# Editing a nanobody against a YlxP-like protein

The target was a YlxP-like protein from Candidatus Bipolaricaulota.

Target sequence: MPVGVLQVRLRLPGPRTLKEKRSVVAPVLARARREFNVSAAELDSLDDPKSAVLGFACLSNARRHTDEVLMKLLDTLQGSRDYYIEGHNLSIL

Starting nanobody, numbered sequentially rather than by an antibody scheme: QLQLVESGGGLVQAGGSMRLSCAASRNGNLPYMGWHRQAPGKQRELVAKIRDGRTMEADSVKGRFTISRDNTKNTVYLQMNSLKVEDTAVYYCAAPTDYTFFYYWGQGTQVTVSS

Folding the sequences together gives this model.
């Protein structure tokens, strides 16, 4: 039963405070949950307003479908100008 | 360790064409490779990416730049046509690893477009 995980590391040039960071990150997580039906969370760099590590998880009965969902999510994240992706890991378990 | 080496940059007149190459040192295909650029005083930005035959080019270069891969040589290309002065930047290729979250980056190649 395939489980997919996408992790991304973000650089956030605009925020100077954690409150400003949340204004950037919270909508990203909410959109991911709503539009891609994934579990989503900020996983690391919680106390750094310039950085975030986000994680997303997807369960499906087909490995190819799980991969496609997470690939499209990554495409969506890479289209934003509010942050810059410094890396990612996409794994199907 | 993965090493990425960019080549093909240089000086070109506006309206001209240029092709960048990125050679990877590791045997076998990397699932994902991307081209990024950084203009003076600006943030590094994604220009184009390729994963398992699927390509995407950023809106700012769509229709002018094309990413492609030669899987037999472990090499990714960026064909740049109709170049503009605004395309002047250091161009970097990047690939993720399985376990660090960070992209591996090449050293960069300068592209300068003169009017």
């Amino acid at each position: 039963m395939p489980v997919g995980v996408l992790q991304v590391r973000l650089r956030l040039p605009g925020p100077r405070t954690l409150k400003e960071k949340r204004s950037v990150v919270a909508p990203v997580l909410a959109r991911a949950r709503r539009e891609f039906n994934v579990s989503a969370a900020e996983l690391d760099s919680l106390d750094d307003p310039k950085s975030a590590v986000l994680g997303f998880a997807c369960l499906s009965n087909a490995r190819r479908h799980t991969d496609e969902v997470l690939m499209k999510l990554l495409d969506t994240l890479q289209g934003s100008r509010d942050y810059y992706i410094e890396g990612h890991n996409l794994s199907i378990l | 360790q993965l090493q990425l080496v960019e080549s093909g940059g240089g000086l070109v007149q506006a309206g001209g064409s240029m092709r960048l190459s990125c050679a990877a040192s590791r045997n076998g295909n990397l699932p994902y490779m991307g081209w990024h650029r950084q203009a003076p005083g600006k943030q590094r930005e994604l220009v184009a990416k390729i994963r398992d035959g699927r390509t995407m080019e950023a809106d700012s270069v769509k229709g002018r730049f094309t990413i492609s891969r030669d899987n037999t040589k472990n090499t990714v290309y960026l064909q740049m046509n109709s170049l503009k002065v605004e395309d002047t930047a250091v161009y970097y290729c990047a690939a993720p690893t399985d376990y660090t979250f960070f992209y591996y980056w090449g050293q960069g190649t300068q592209v300068t477009v003169s009017s």

All structures and binding effects described here were computed, not measured.

## CDR2 arginines and CDR3 rings

Round 1 made the edits R51->G and F101->T in the starting nanobody, the first template. In CDR2, R51 had formed a salt bridge with target D67 and rested on target M71. In CDR3, F101 had lain against target Q7 and N89, with a backbone hydrogen bond to target H88.

Predicted engagement of the target waned, and the template stayed as it was. The variant had no reliable pose from which to read contacts. Shrinking two large interface side chains probably cost packing, though neither edit could be singled out.

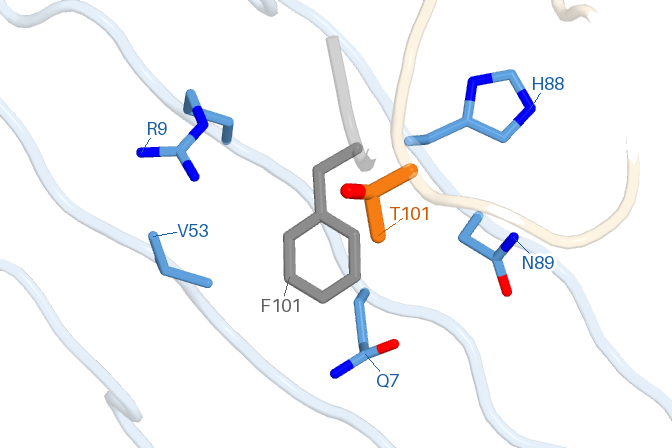
F101->T laid onto the earlier design's pose near target Q7, H88 and N89, with the old side chain gray, the new one orange and target residues blue. The close-ups each come from a single predicted structure, whose polar contacts are dashed; only those that persist from model to model count as bonds in the text.

Round 2 tried R54->G and P96->H. Binder R54 had made a salt bridge with target D75, and binder P96 had sat against target H88.

Modelled recognition was poorer than in the template, so both edits were dropped. Again the nanobody could not be placed with confidence. A lost charge pair or a poor fit of histidine in place of the compact, rigid proline could have been responsible.

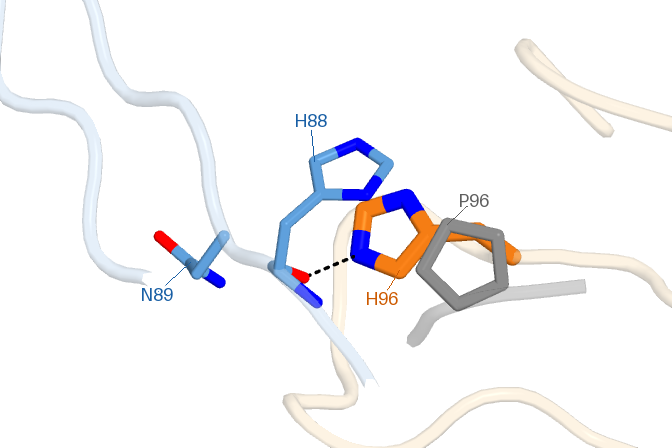
P96->H beside target H88 and N89.

Round 3 combined Y99->G with F101->I in CDR3. Y99 had made no lasting contact, while F101 had covered target Q7 and N89 and bonded to the backbone of target H88.

The computed call was better, and this variant became the template. I101 kept the backbone bond and settled against target Q7, R9 and V53. G99 only grazed target N89, and framework W105 picked up target Y84. Isoleucine favors an extended backbone, which may have suited pairing with a target strand, but glycine could also have helped by relaxing the loop.

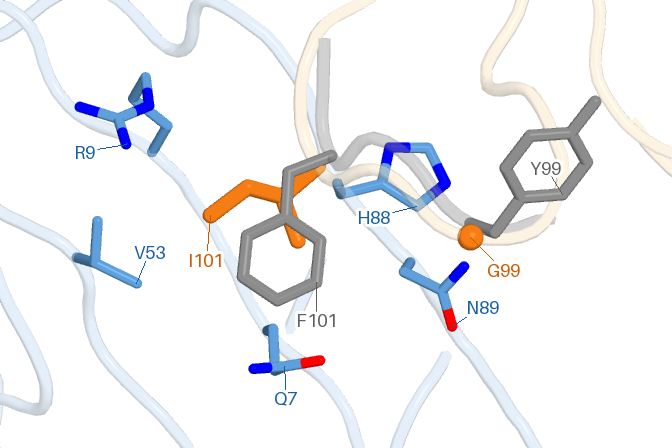
F101->I and Y99->G with target Q7, R9, V53, H88 and N89.

Round 4 introduced R51->W and F102->Q. Binder R51 had engaged target D67 and M71, and binder F102 had leaned on target R9.

Predicted engagement persisted about unchanged, and the template was kept. W51 retained the M71 contact without the salt bridge, while Q102 merely brushed target R9, E86 and G87. Binder Y32 reached target M71, binder I101 traded its backbone bond to target H88 for packing, and binder D52 came near the like-charged target D67. The R51 salt bridge looked dispensable, unless other changes had masked its loss.

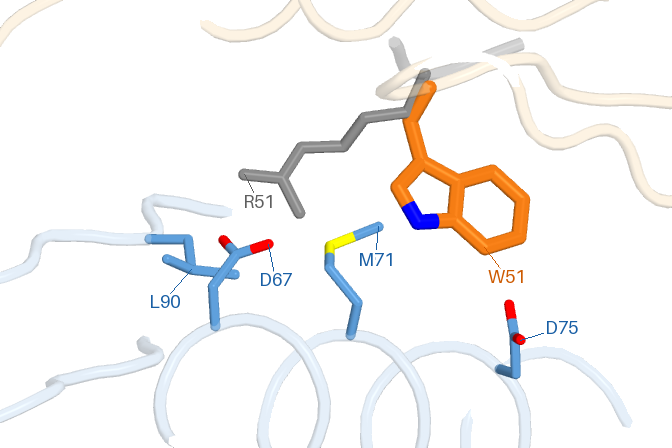
R51->W among target D67, M71, D75 and L90.

## Around target R9, D67 and D75

Round 5 paired T55->I with F102->D. Binder T55 had no steady partner, and the ring of binder F102 had lain against target R9.

Modelled recognition improved over the template, and both edits were carried forward. D102 formed a salt bridge with target R9, while I55 still made no steady contact. Binder I101 gained packing against target V8 and H88 but left target V53. Binder Y103 and W105 let go of target I85 and Y84, respectively. Giving the arginine an opposite charge was the likeliest source of the gain, although the edits were never separated.

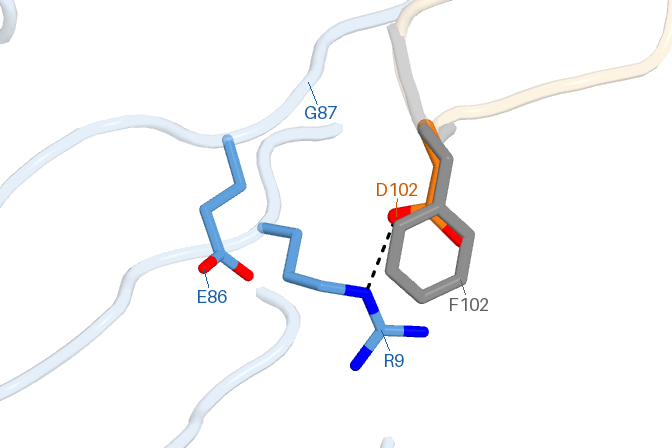
F102->D with target R9, E86 and G87.

Round 6 made D52->R and T100->E. Binder D52 had lacked a stable contact, and binder T100 had made a backbone hydrogen bond to target N89.

The prediction came out better, making this the new template. R52 only skimmed target D67, E100 kept the backbone bond, and binder Y103 regained target I85. Swapping a negative charge for a positive one near an acidic helix plausibly helped even without close contact. The contacts showed no particular role for the glutamate side chain.

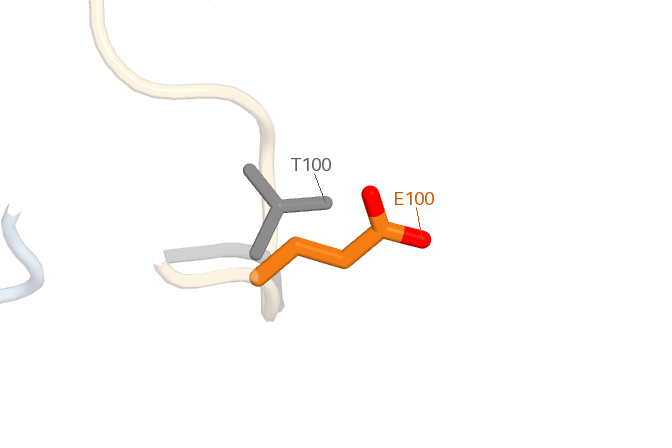
T100->E, with no target residue near enough to be drawn.

Round 7 tested G28->V and M56->K. G28 in CDR1 had made no regular contact, whereas M56 in CDR2 had rested against target D75.

Computed engagement stayed about level, and neither edit was adopted. V28 found no partner, and K56 scarcely reached D75. No salt bridge appeared, which suggested that a positive charge near this aspartate was not enough without suitable geometry.

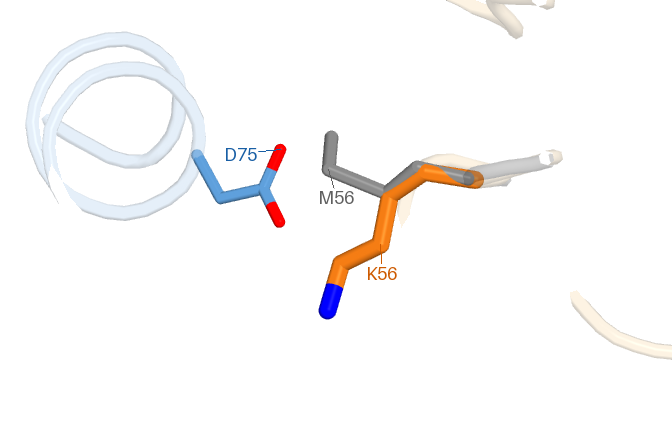
M56->K next to target D75.

## The strand around target H88 and the neighboring helix

Round 8 brought in K49->R and Y103->F. Binder K49 had made a salt bridge with target D75 and had both touched and hydrogen-bonded to target Q78. Binder Y103 had stretched along target I85 through H88, pairing backbones with E86 and hydrogen-bonding to H88.

Predicted recognition was poorer than in the template, which stayed in place. R49 kept the salt bridge and touched target M71, but left target Q78. F103 held the backbone pairing while losing the H88 hydrogen bond and the I85 contact, and binder P96 also came off target H88. Both conservative edits had removed polar contacts, and either loss could have mattered.

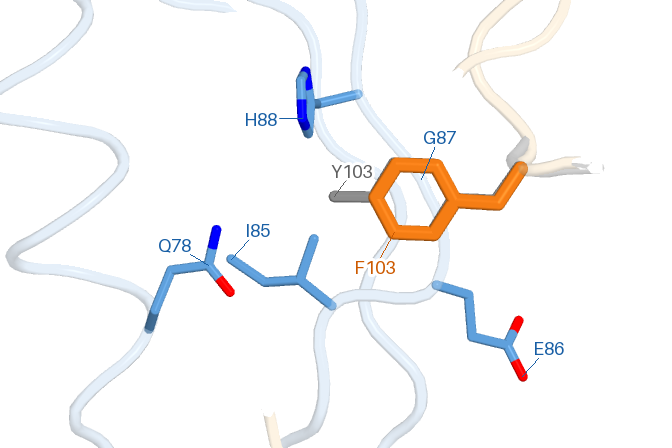
Y103->F with target Q78 and I85 through H88.

Round 9 joined D102->A to Y103->F. Binder D102 had packed and paired charges with target R9, and binder Y103 had run along target I85 through H88.

The computed call was far worse, and the pair was discarded. A102 lost R9 and made only glancing contact with target E86, G87 and H88. F103 kept its packing but had no hydrogen bond to H88. The backbone bonds from binder E100 and I101 to target N89 and H88 also disappeared, so the original side chains may have helped hold CDR3 against the strand.

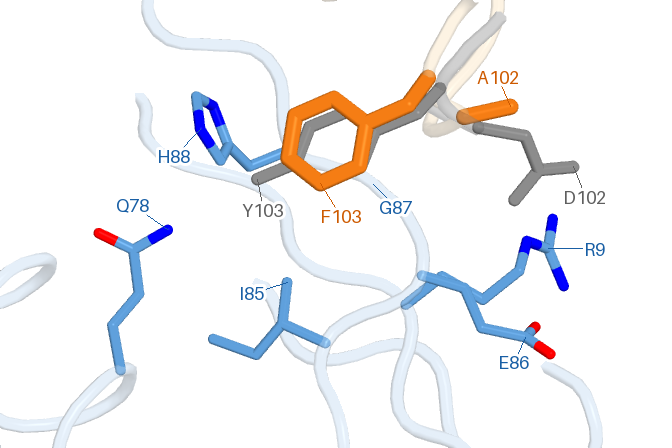
Y103->F and D102->A with target R9, Q78 and I85 through H88.

Round 10 tried Y32->F and Y103->W. Y32 in CDR1 had hydrogen-bonded to target Q78 and leaned on target H88, which was also the hydrogen-bond partner of binder Y103.

Predicted engagement waned sharply, leaving the template unchanged. W103 reproduced the tyrosine's contacts, while F32 still touched H88 but could not bond to Q78. Binder E100 lost its bond to target N89, although binder R52 gained a salt bridge with target D67. The missing hydroxyl at position 32 was a reasonable suspect, as was strain from the bulkier tryptophan.

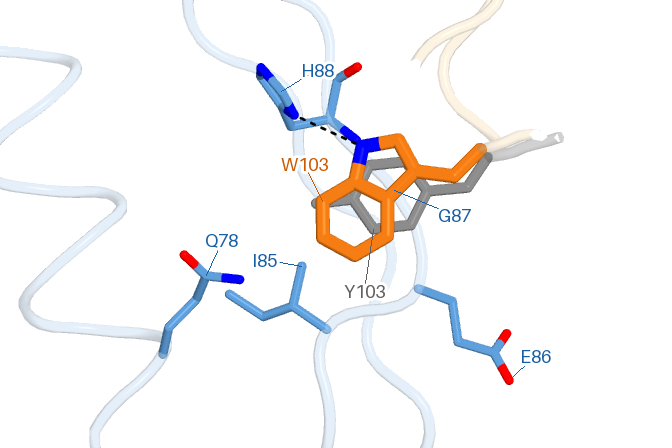
Y103->W with target Q78 and I85 through H88.

Round 11 made P96->S and E100->Y. Binder P96 had pressed against target H88, and binder E100 had held a backbone hydrogen bond to target N89.

Modelled recognition fell below that of the template, and the edits were left behind. S96 hardly met H88, and Y100 only brushed H88 and N89. Binder Y32 lost its bond to target Q78. New contacts from binder H36, R51 and R52 to target Y84, L90 and D67, respectively, did not compensate. As in round 2, the proline may have been needed to shape the loop.

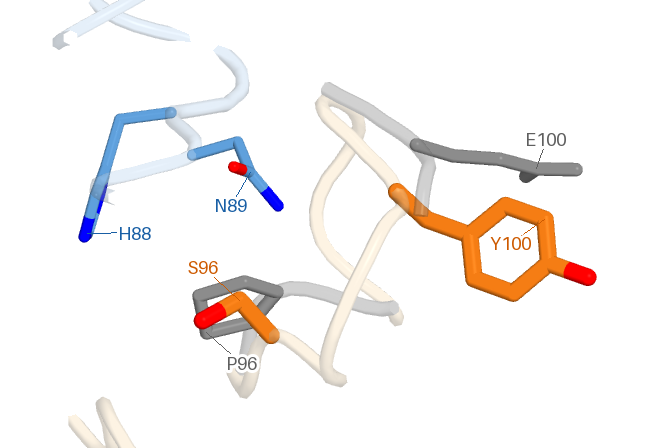
E100->Y and P96->S beside target H88 and N89.

Round 12 combined R51->L and M56->K in CDR2. R51 had contacted target D67 and M71, and M56 had touched target D75.

The prediction showed no real difference, so the template stood. L51 rested on M71, K56 lay against D75, and binder R52 took over the salt bridge with D67. Together with round 4, this suggested that position 51 mainly needed enough bulk to cover the methionine.

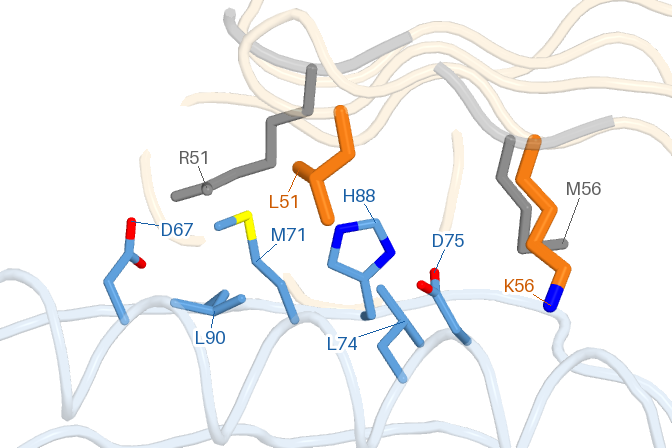
R51->L and M56->K with target D67, M71, L74 and D75.

## Partners of target Q78, H88 and R9

Round 13 introduced K49->E and Y103->K. Binder K49 had linked target D75 and Q78, while binder Y103 had covered target I85 through H88.

Computed engagement dropped steeply, and the variant was set aside. No trustworthy pose emerged. Glutamate would probably have been repelled by D75, and a flexible lysine was unlikely to replace a flat ring on the strand, but their effects could not be separated.

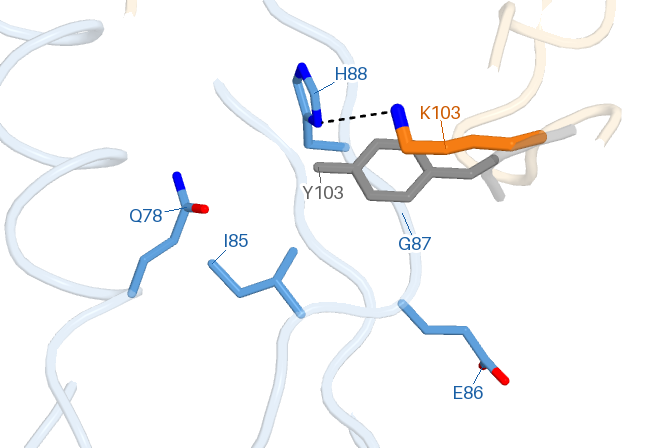
Y103->K with target Q78 and I85 through H88.

Round 14 tested Y32->R and M56->L. Binder Y32 had spanned target Q78 and H88, and binder M56 had sat on target D75.

Predicted recognition was far poorer than in the template, and neither edit survived. R32 made only faint contact with target H88 and L90, as did L56 with target D75 and Q78. Binder D102 lost its packing against target R9, and binder Y103 lost both target I85 and its backbone bond to target E86. Binder R52 did gain the bridge to target D67. Since position 56 had tolerated lysine, losing Y32 was the likelier cause, perhaps because its ring helped seat CDR3.

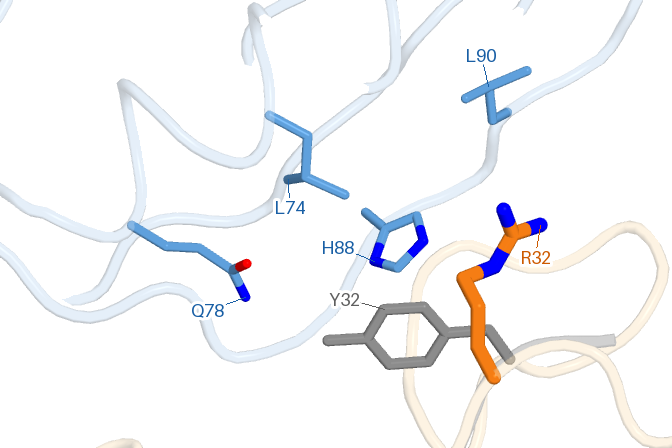
Y32->R among target L74, Q78, H88 and L90.

Round 15 paired G99->P with D102->E. Binder G99 had lightly touched target N89, and binder D102 had held target R9.

The modelled call was far worse, and the template was retained. P99 still grazed N89, E102 kept both packing and salt bridge with R9, and the only loss was between framework Q43 and target P13. These contacts did not explain so large a drop. Proline may have restricted the loop, or the longer acid may have fitted awkwardly.

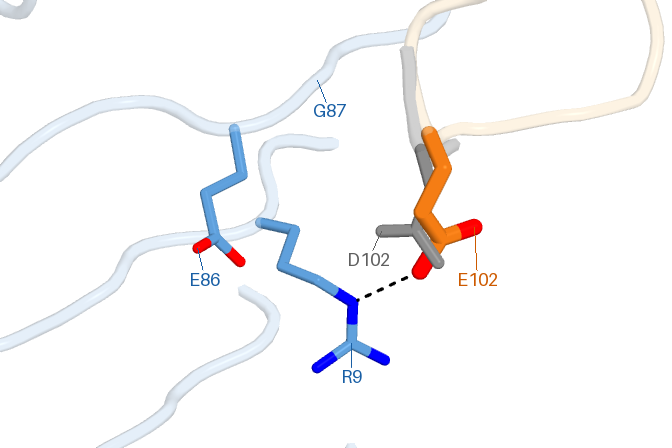
D102->E with target R9, E86 and G87.

Round 16 made Y32->W and Y103->F. Both binder tyrosines had touched target H88, with Y103 hydrogen-bonding to it and Y32 to target Q78.

Predicted engagement weakened greatly, and the edits were not kept. W32 touched H88 without bonding to Q78. F103 lay on target E86 through H88 but lost its hydrogen bonds and the I85 contact. Binder P96 and D102 lost packing against target H88 and R9, respectively, while binder M56 gained target Q78. Aromatic bulk alone apparently could not stand in for this pair of tyrosines.

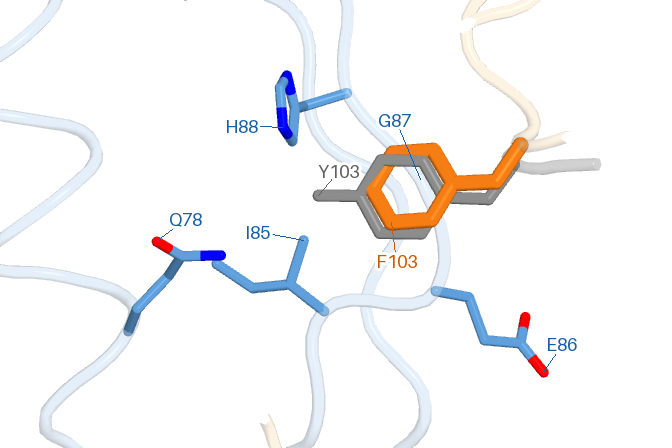
Y103->F alongside target Q78 and I85 through H88.

## The whole interface

The best design was the template from round 6, carrying D52->R, T55->I, Y99->G, T100->E, F101->I and F102->D. It was predicted to bind far better than the starting nanobody, with moderate confidence in the modelled interface.

Final sequence: QLQLVESGGGLVQAGGSMRLSCAASRNGNLPYMGWHRQAPGKQRELVAKIRRGRIMEADSVKGRFTISRDNTKNTVYLQMNSLKVEDTAVYYCAAPTDGEIDYYWGQGTQVTVSS

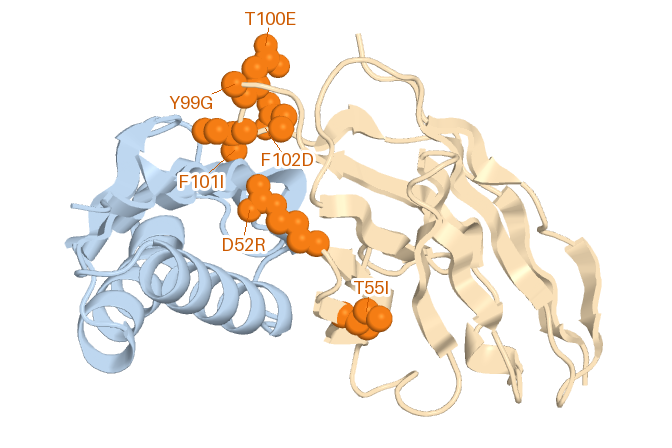
The whole final complex, with the target pale blue, the binder pale orange and side chains that differ from the start as orange spheres.

The predictions favored a CDR3 whose backbone paired with the target strand from E86 to N89. Along it they preferred isoleucine at 101 against target Q7 through R9, aspartate at 102 opposite target R9, and tyrosine at 103 on target H88, supported by proline at 96 and glycine at 99. Toward the helix, they favored binder Y32 bonded to target Q78, binder K49 between target D75 and Q78, a sizeable side chain at 51 over target M71, and probably a positive charge at 52. Framework residues added contacts around target Y84.

Because edits came in pairs, each of these preferences remained an inference. Binder positions 28, 51 and 56 tolerated some change. The predictions argued against replacing Y32, K49, P96 or Y103, even conservatively, against removing the acid at 102, and against combining proline at 99 with glutamate at 102.